Student: The target is a Spirochaetaceae protein containing a transcription elongation factor GreA/GreB C-terminal domain.

Target sequence: MTTTKNIHLSPTDHQKLSGILKSMKAKGNLKALHLKTLMAELSEAVIVPEGHIPENIVGMGSTVEYFNPLSKTTEKARLVFPVEADAEKRNISVLAPLGAALIGESAGTKVQCQAPDTTWVVEIISVTHQAEN

Starting minibinder: SKEFLKKLVNKELLKKIVRVIKASFKSRGKKANITEKDIKLVKINDDENYLKFEFVFDGKIYAAYVFVYYNPDKNKLILIFFLVPSQKKVKKQ

Backbone model:
Amino acid sequence: MTTTKNIHLSPTDHQKLSGILKSMKAKGNLKALHLKTLMAELSEAVIVPEGHIPENIVGMGSTVEYFNPLSKTTEKARLVFPVEADAEKRNISVLAPLGAALIGESAGTKVQCQAPDTTWVVEIISVTHQAEN
Amino acid sequence: SKEFLKKLVNKELLKKIVRVIKASFKSRGKKANITEKDIKLVKINDDENYLKFEFVFDGKIYAAYVFVYYNPDKNKLILIFFLVPSQKKVKKQ
């Protein structure tokens, strides 16, 4: 959908992500378009009980398999909070352009990702929620 | 500041970028034969706090971004590495 997506978060994850974005805004670090968009989407987020994110919806901690039709590449990554980010282990921060675009999206959808001076599209192939930390 | 961001560009950062690139391609069953020499800094944006690098792999241009955020809870910098998939500027005929 091009207008609005509904991010699904536990109460704990919502408070944590909101706190990070508010702190960044207070320090003048919330200037990138993908972060402004994420903050706006977070204000409309759906709060769900711990472990109740729908199976096909990307949430915090989800492992996402995605495809870029233009480049014909398939990648897999786990969506994490910034302190857990480790691109070498394929742990992508929700604050990165790809992570911000993926959160709240459904498997099978095409998602437009916004980097500072480029855009690309990925298609979500599958979403796996891990019972983890 | 742009001066602060420039100081982050060193051999250690470039080695990290290379490892990120290799990990990204390895996950798709591909081996990226890339070294630090193949990665060029093309933009420093001190307003949005990022460094943009470019490299060529398999005939395609890729961008690697390094976003710089400060984590006050840990009193240290967080560097978020992000590889943009192959992109192509549309050439008008």

Every structure and binding outcome here is a computed prediction rather than a measurement.

The first mutant combines Asn49Lys and Pro85Gln. On the binder's strands, Asn49 hydrogen-bonds to target Asn29 and Pro85 rests on target Trp120. Could these swaps boost predicted binding?

Tutor: Yes, the prediction improves, and this becomes the reference. Lys49 only grazes Asn29, Gln85 lies against target Leu70, and binder Ile78 picks up target Pro82. Glutamine may suit a strand better, since proline lacks a backbone hydrogen-bond donor, but neither swap can be credited alone.

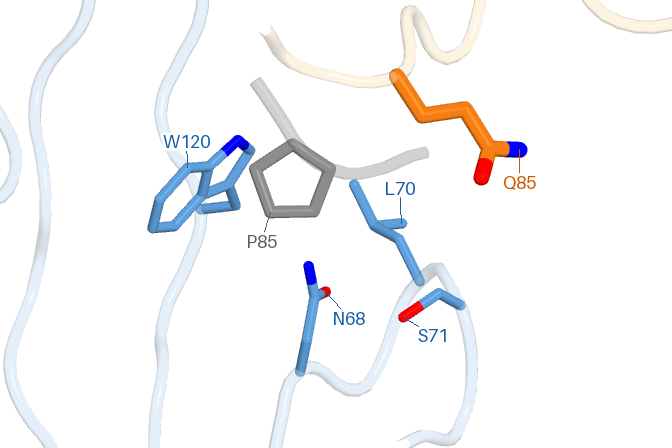
Pro85Gln near target Leu70 and Trp120, with the old side chain gray, the new one orange and target residues blue. Dashes in these pictures mark polar contacts in a single prediction; a bond that most other predictions lack is treated as absent in the text.

Student: Binder Tyr50, in the second strand, packs against target Pro116. Is Tyr50Asp expected to keep, gain or lose binding?

Tutor: It is expected to lose a great deal, and no reliable bound arrangement emerges. Aromatic rings stack well on proline, whereas aspartate probably gives up that surface and brings a negative charge near target Asp117.

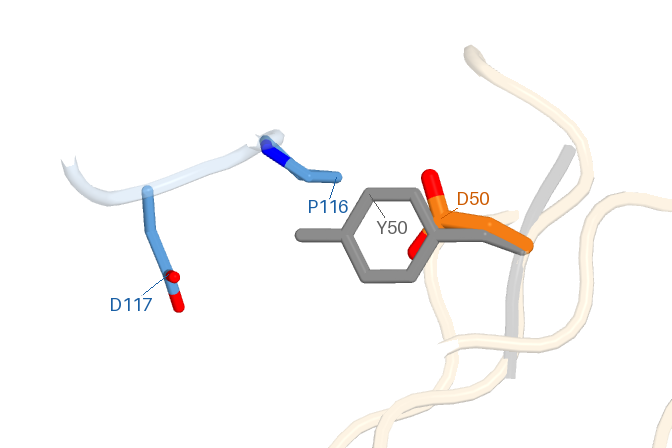
Tyr50Asp with target Pro116 and Asp117.

Student: Binder Phe67 contacts target His34, Pro97 and Pro116, while binder Val84 contacts target Thr118 and Trp120. Would Phe67Lys with Val84Phe be a stronger or weaker candidate?

Tutor: Weaker, the model suggests. Lys67 merely brushes target Met24, Asn29 and Leu35. Phe84 reaches target Pro97, Cys113, Ala115 and Trp120, while binder Phe82 loses Trp120. A charge in largely nonpolar surroundings could be responsible, as could crowding by the new ring.

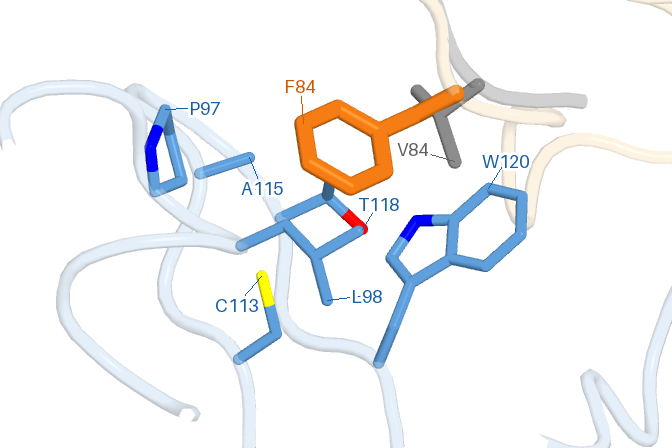
Val84Phe with target Pro97, Cys113, Ala115 and Trp120.

Student: Ser24, in the binder's second helix, has no consistent contact with the target. Weaker or stronger with Ser24Thr?

Tutor: Stronger in the prediction, so Thr24 joins the reference. It just reaches target Arg90, and binder Gln85 loses its packing on target Leu70. These small changes do not explain the gain.

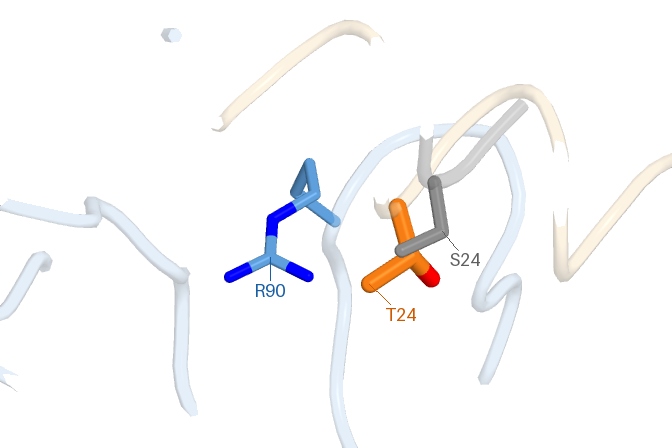
Ser24Thr beside target Arg90.

Student: Lys43, in the binder's first strand, only skims target Asp117 in the reference. How does Lys43Asp rate: helps, hurts or neutral?

Tutor: Neutral, as modelled, and the reference stands. Asp43 has no lasting contact. Elsewhere, binder Tyr69 meets target Pro82 and binder Gln87 hydrogen-bonds to the backbone of target Thr119. Tolerating a reversed charge suggests that this position is peripheral.

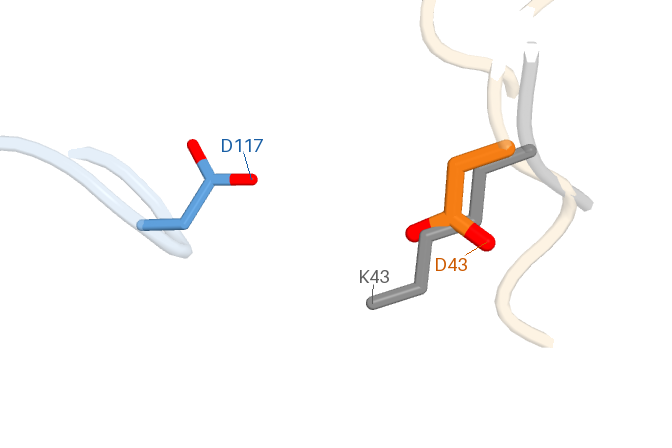
Lys43Asp and target Asp117.

Student: Binder Pro72, in a loop, lightly touches target Ser23, and binder Gln85 lightly touches target Leu70. Could Pro72Gly with Gln85Pro raise the computed affinity?

Tutor: No, it is predicted to reduce binding. Gly72 makes a backbone hydrogen bond to Ser23 and Pro85 sits against Leu70, but binder Lys16 and Arg19 lose contacts with target Glu88. Glycine may loosen the loop, or proline may strain the strand; the pair cannot tell us which.

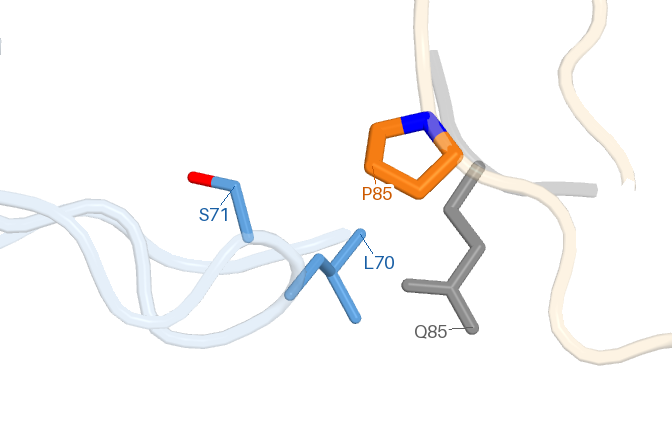
Gln85Pro with target Leu70 and Ser71.

Student: Back to binder Lys43 and its faint contact with target Asp117. Is Lys43His expected to keep, gain or lose binding?

Tutor: It is predicted to keep about the same binding, so lysine stays. His43 finds no regular partner, though binder Gln85 regains target Leu70. With lysine, aspartate and histidine faring alike, the position seems to contribute little.

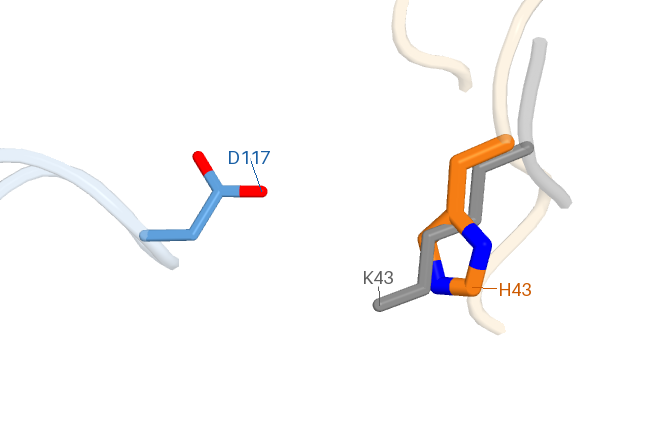
Lys43His and target Asp117.

Student: Tyr65, in the binder's third strand, lies on target Pro116 and hydrogen-bonds to target Asp117. Would Tyr65Leu make a stronger or weaker candidate?

Tutor: Far weaker, by the prediction. Leu65 hardly reaches target Ala115 and Pro116, and the binder's salt bridges to target Glu88 disappear. Leucine is shorter and has no hydroxyl, so this target loop probably needs the reach and hydrogen bonding that tyrosine supplies together.

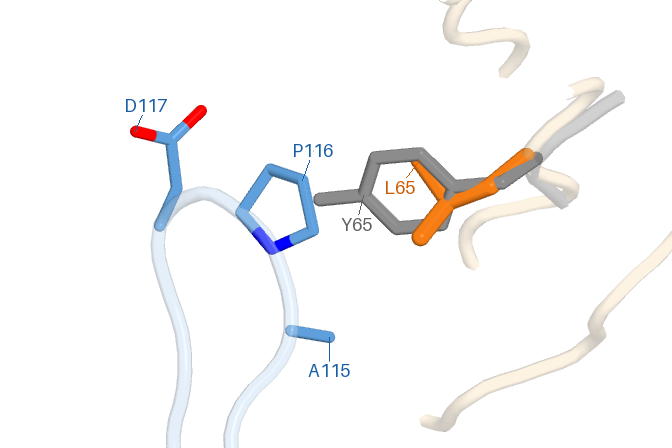
Tyr65Leu with target Ala115, Pro116 and Asp117.

Student: Glu48, in a binder loop, packs against target Lys31 and Ala32. Weaker or stronger with Glu48Thr?

Tutor: Much weaker, as computed. Yet Thr48 touches the same two residues. Binder Pro72 gains target Lys27 and binder Tyr69 loses target Leu95, but the contacts offer no clear reason for so large a drop.

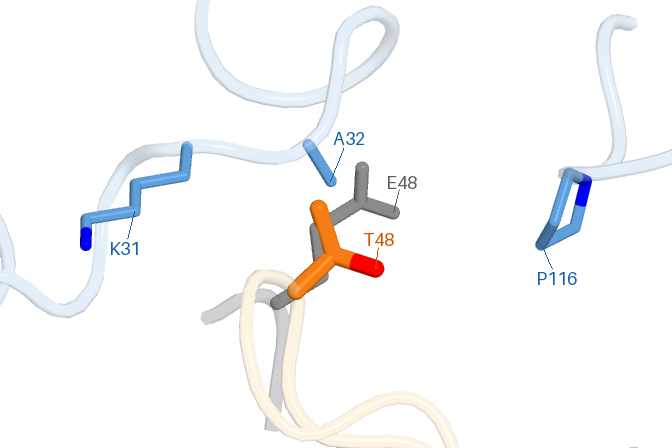
Glu48Thr beside target Lys31 and Ala32.

Student: Binder Phe67, in the third strand, sits among target His34, Pro97 and Pro116 in the reference. Does Phe67Leu help, hurt or do neither?

Tutor: It helps predicted binding and is carried forward. Leu67 packs on target Leu95 instead. Binder Tyr69 gains target Pro82, and binder Phe82 trades target Trp120 for Pro116. A smaller side chain that is still hydrophobic may let its neighbours settle more comfortably.

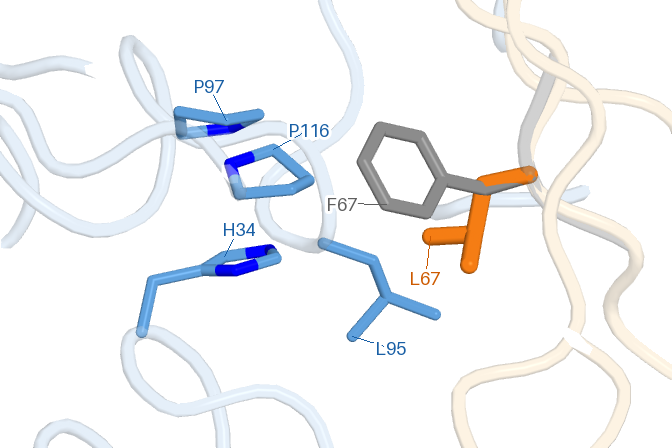
Phe67Leu with target His34, Leu95, Pro97 and Pro116.

Student: Further along that strand, binder Tyr70 leans on target Lys27. Could Tyr70Asp strengthen the modelled binding?

Tutor: No, predicted binding falls. Asp70 still contacts Lys27, while the binder's second helix exchanges several contacts. Opposite charges look attractive, but no salt bridge appears here, and a broad ring may cover lysine's hydrocarbon stem better than aspartate can.

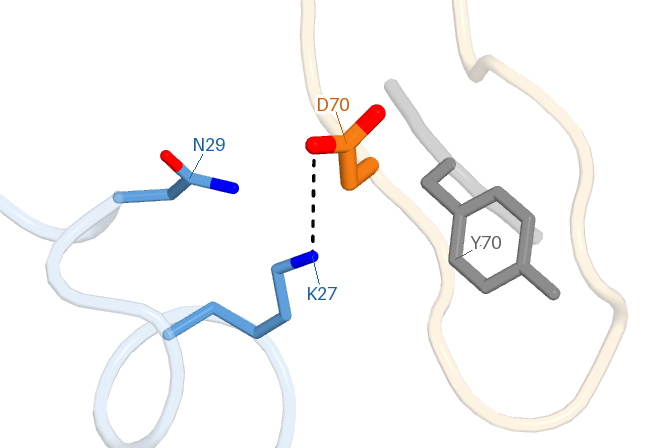
Tyr70Asp with target Lys27 and Asn29.

Student: Binder Glu48 contacts target Lys31 and Ala32, binder Lys52 forms a salt bridge with target Asp117, and binder Pro72 grazes target Ser23. What is expected of Glu48Pro, Lys52Ile and Pro72Lys together?

Tutor: A large loss of binding is predicted. Pro48 keeps only Lys31, Ile52 scarcely meets Asp117, and Lys72 brushes target Lys27. Binder Tyr65 also loses its hydrogen bond to Asp117, although binder Tyr50 gains one. Removing the salt bridge is a plausible cause, but either loop swap could contribute.

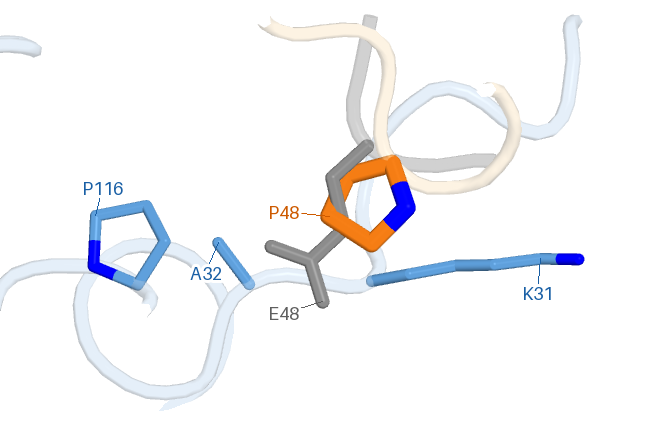
Glu48Pro near target Lys31 and Ala32.

Student: Another mutant pairs Lys52Glu with Ile78Phe. Binder Lys52 has that bridge to target Asp117, and binder Ile78 rests on target Pro82 and Val83. Is it a stronger or weaker candidate?

Tutor: Much weaker in the prediction, and the model cannot place it on the target with confidence. Glutamate would face a like charge at Asp117, and phenylalanine might be too bulky for its site. Both mutants lacking Lys52 fare badly, though neither isolates it.

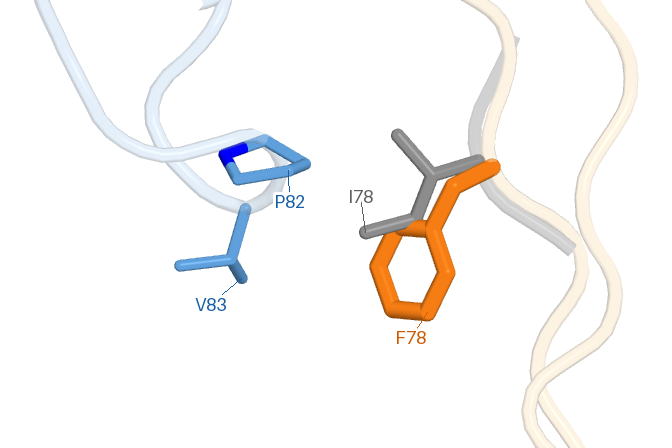
Ile78Phe with target Pro82 and Val83, the mutant overlaid on the earlier design's pose.

Student: Val20, in the binder's second helix, touches target Ala87. Weaker or stronger with Val20Ile?

Tutor: Weaker, according to the model. Ile20 keeps Ala87, and binder Ala23 and Ser27 gain target Ala87 and Arg90 respectively. Binder Lys16 and Arg19 lose contacts with target Glu88. The extra carbon may nudge the helix, but this exchange does not clearly account for the decline.

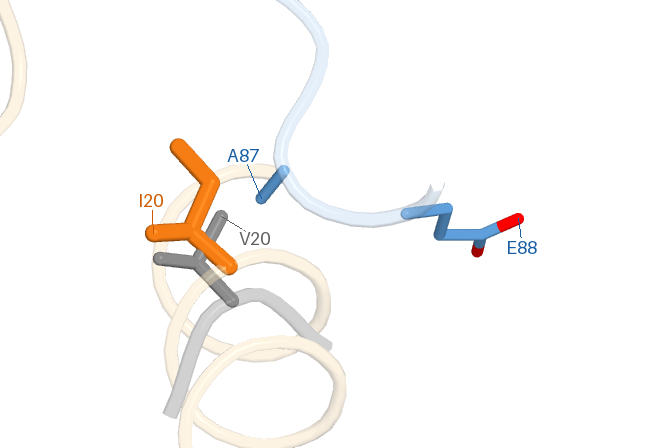
Val20Ile with target Ala87 and Glu88.

Student: Val84, in the binder's fourth strand, fits against target Ala115, Thr118 and Trp120. How would you rate Val84Tyr?

Tutor: It hurts predicted binding badly. Tyr84 packs on target Leu70, Thr118 and Trp120, and hydrogen-bonds to Thr118 and the backbone of target Thr119. Despite those bonds, the ring may be too large for the sheet to seat well, which would also fit the earlier loss involving Val84Phe.

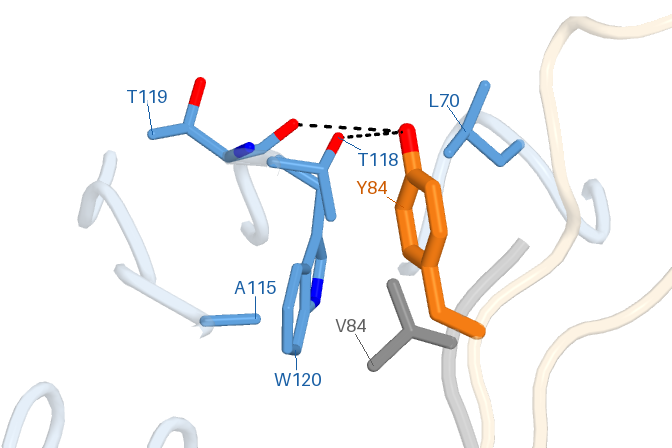
Val84Tyr with target Leu70, Thr118, Thr119 and Trp120.

Student: Binder Val20 touches target Ala87, binder Glu48 touches target Lys31 and Ala32, and binder Phe82 lies on target Pro97 and Pro116. Could Val20Ile, Glu48Ile and Phe82Gln together boost predicted binding?

Tutor: Yes, they are expected to, and this becomes the reference. Ile20 and Ile48 keep their predecessors' partners. Gln82 packs against target Pro97 and Trp120 and hydrogen-bonds to the backbone of target Leu98, which phenylalanine's side chain cannot do. Since Val20Ile alone is a predicted loss, the gain probably comes from the other swaps or from the combination. Isoleucine's presence at 48 also shows that a negative charge is not essential there.

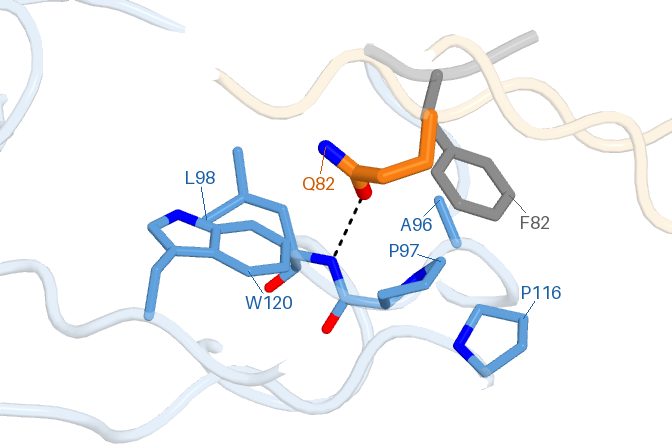
Phe82Gln with target Pro97, Leu98, Pro116 and Trp120.

Student: Which design comes out best overall?

Tutor: That one, which is predicted to bind far better than the start, with a confidently modelled interface. It carries Val20Ile, Ser24Thr, Glu48Ile, Asn49Lys, Phe67Leu, Phe82Gln and Pro85Gln.

Final sequence: SKEFLKKLVNKELLKKIVRIIKATFKSRGKKANITEKDIKLVKINDDIKYLKFEFVFDGKIYAAYVLVYYNPDKNKLILIFQLVQSQKKVKKQ

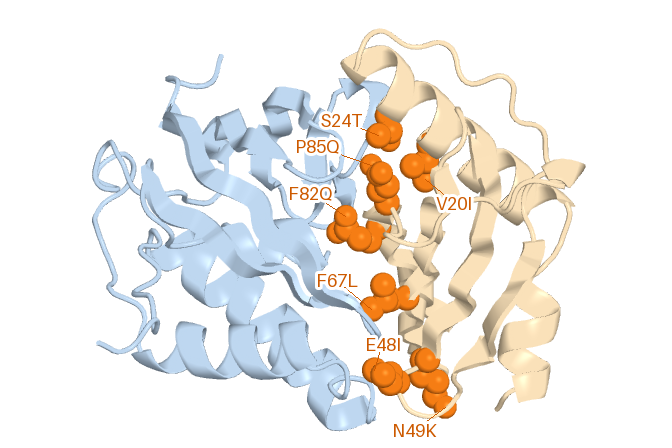
The whole final complex, with the target pale blue, the binder pale orange and side chains that differ from the start as orange spheres.

Student: So what does this target want from a binder?

Tutor: Above all, the predictions favor a good match to the target's loop at Pro116 and Asp117. Binder Tyr50 and Tyr65 cover the proline, while Tyr65's hydrogen bond and Lys52's salt bridge engage the aspartate. Keep those aromatic and positive side chains, and avoid acidic ones at 50 and probably 52.

Near target Leu95, Pro97 and Trp120, they favor moderate size: leucine at binder position 67, valine at 84 and, in the best combination, glutamine at 82 reaching the target backbone. Avoid large rings at 84. Binder position 70 does better with tyrosine than aspartate, and 24 with threonine than serine. At 48, glutamate and isoleucine both appear in favored designs, while threonine fares poorly. Position 43 tolerates varied chemistry.

Around the rim, the best model has salt bridges from binder Arg19, Arg28, Asp47 and Asp73 to target Glu88, Glu75, Lys31 and Lys27 respectively, though none is tested by a swap. Avoid choosing a side chain simply because it adds contacts, since the predictions appear to favor how well the whole face fits.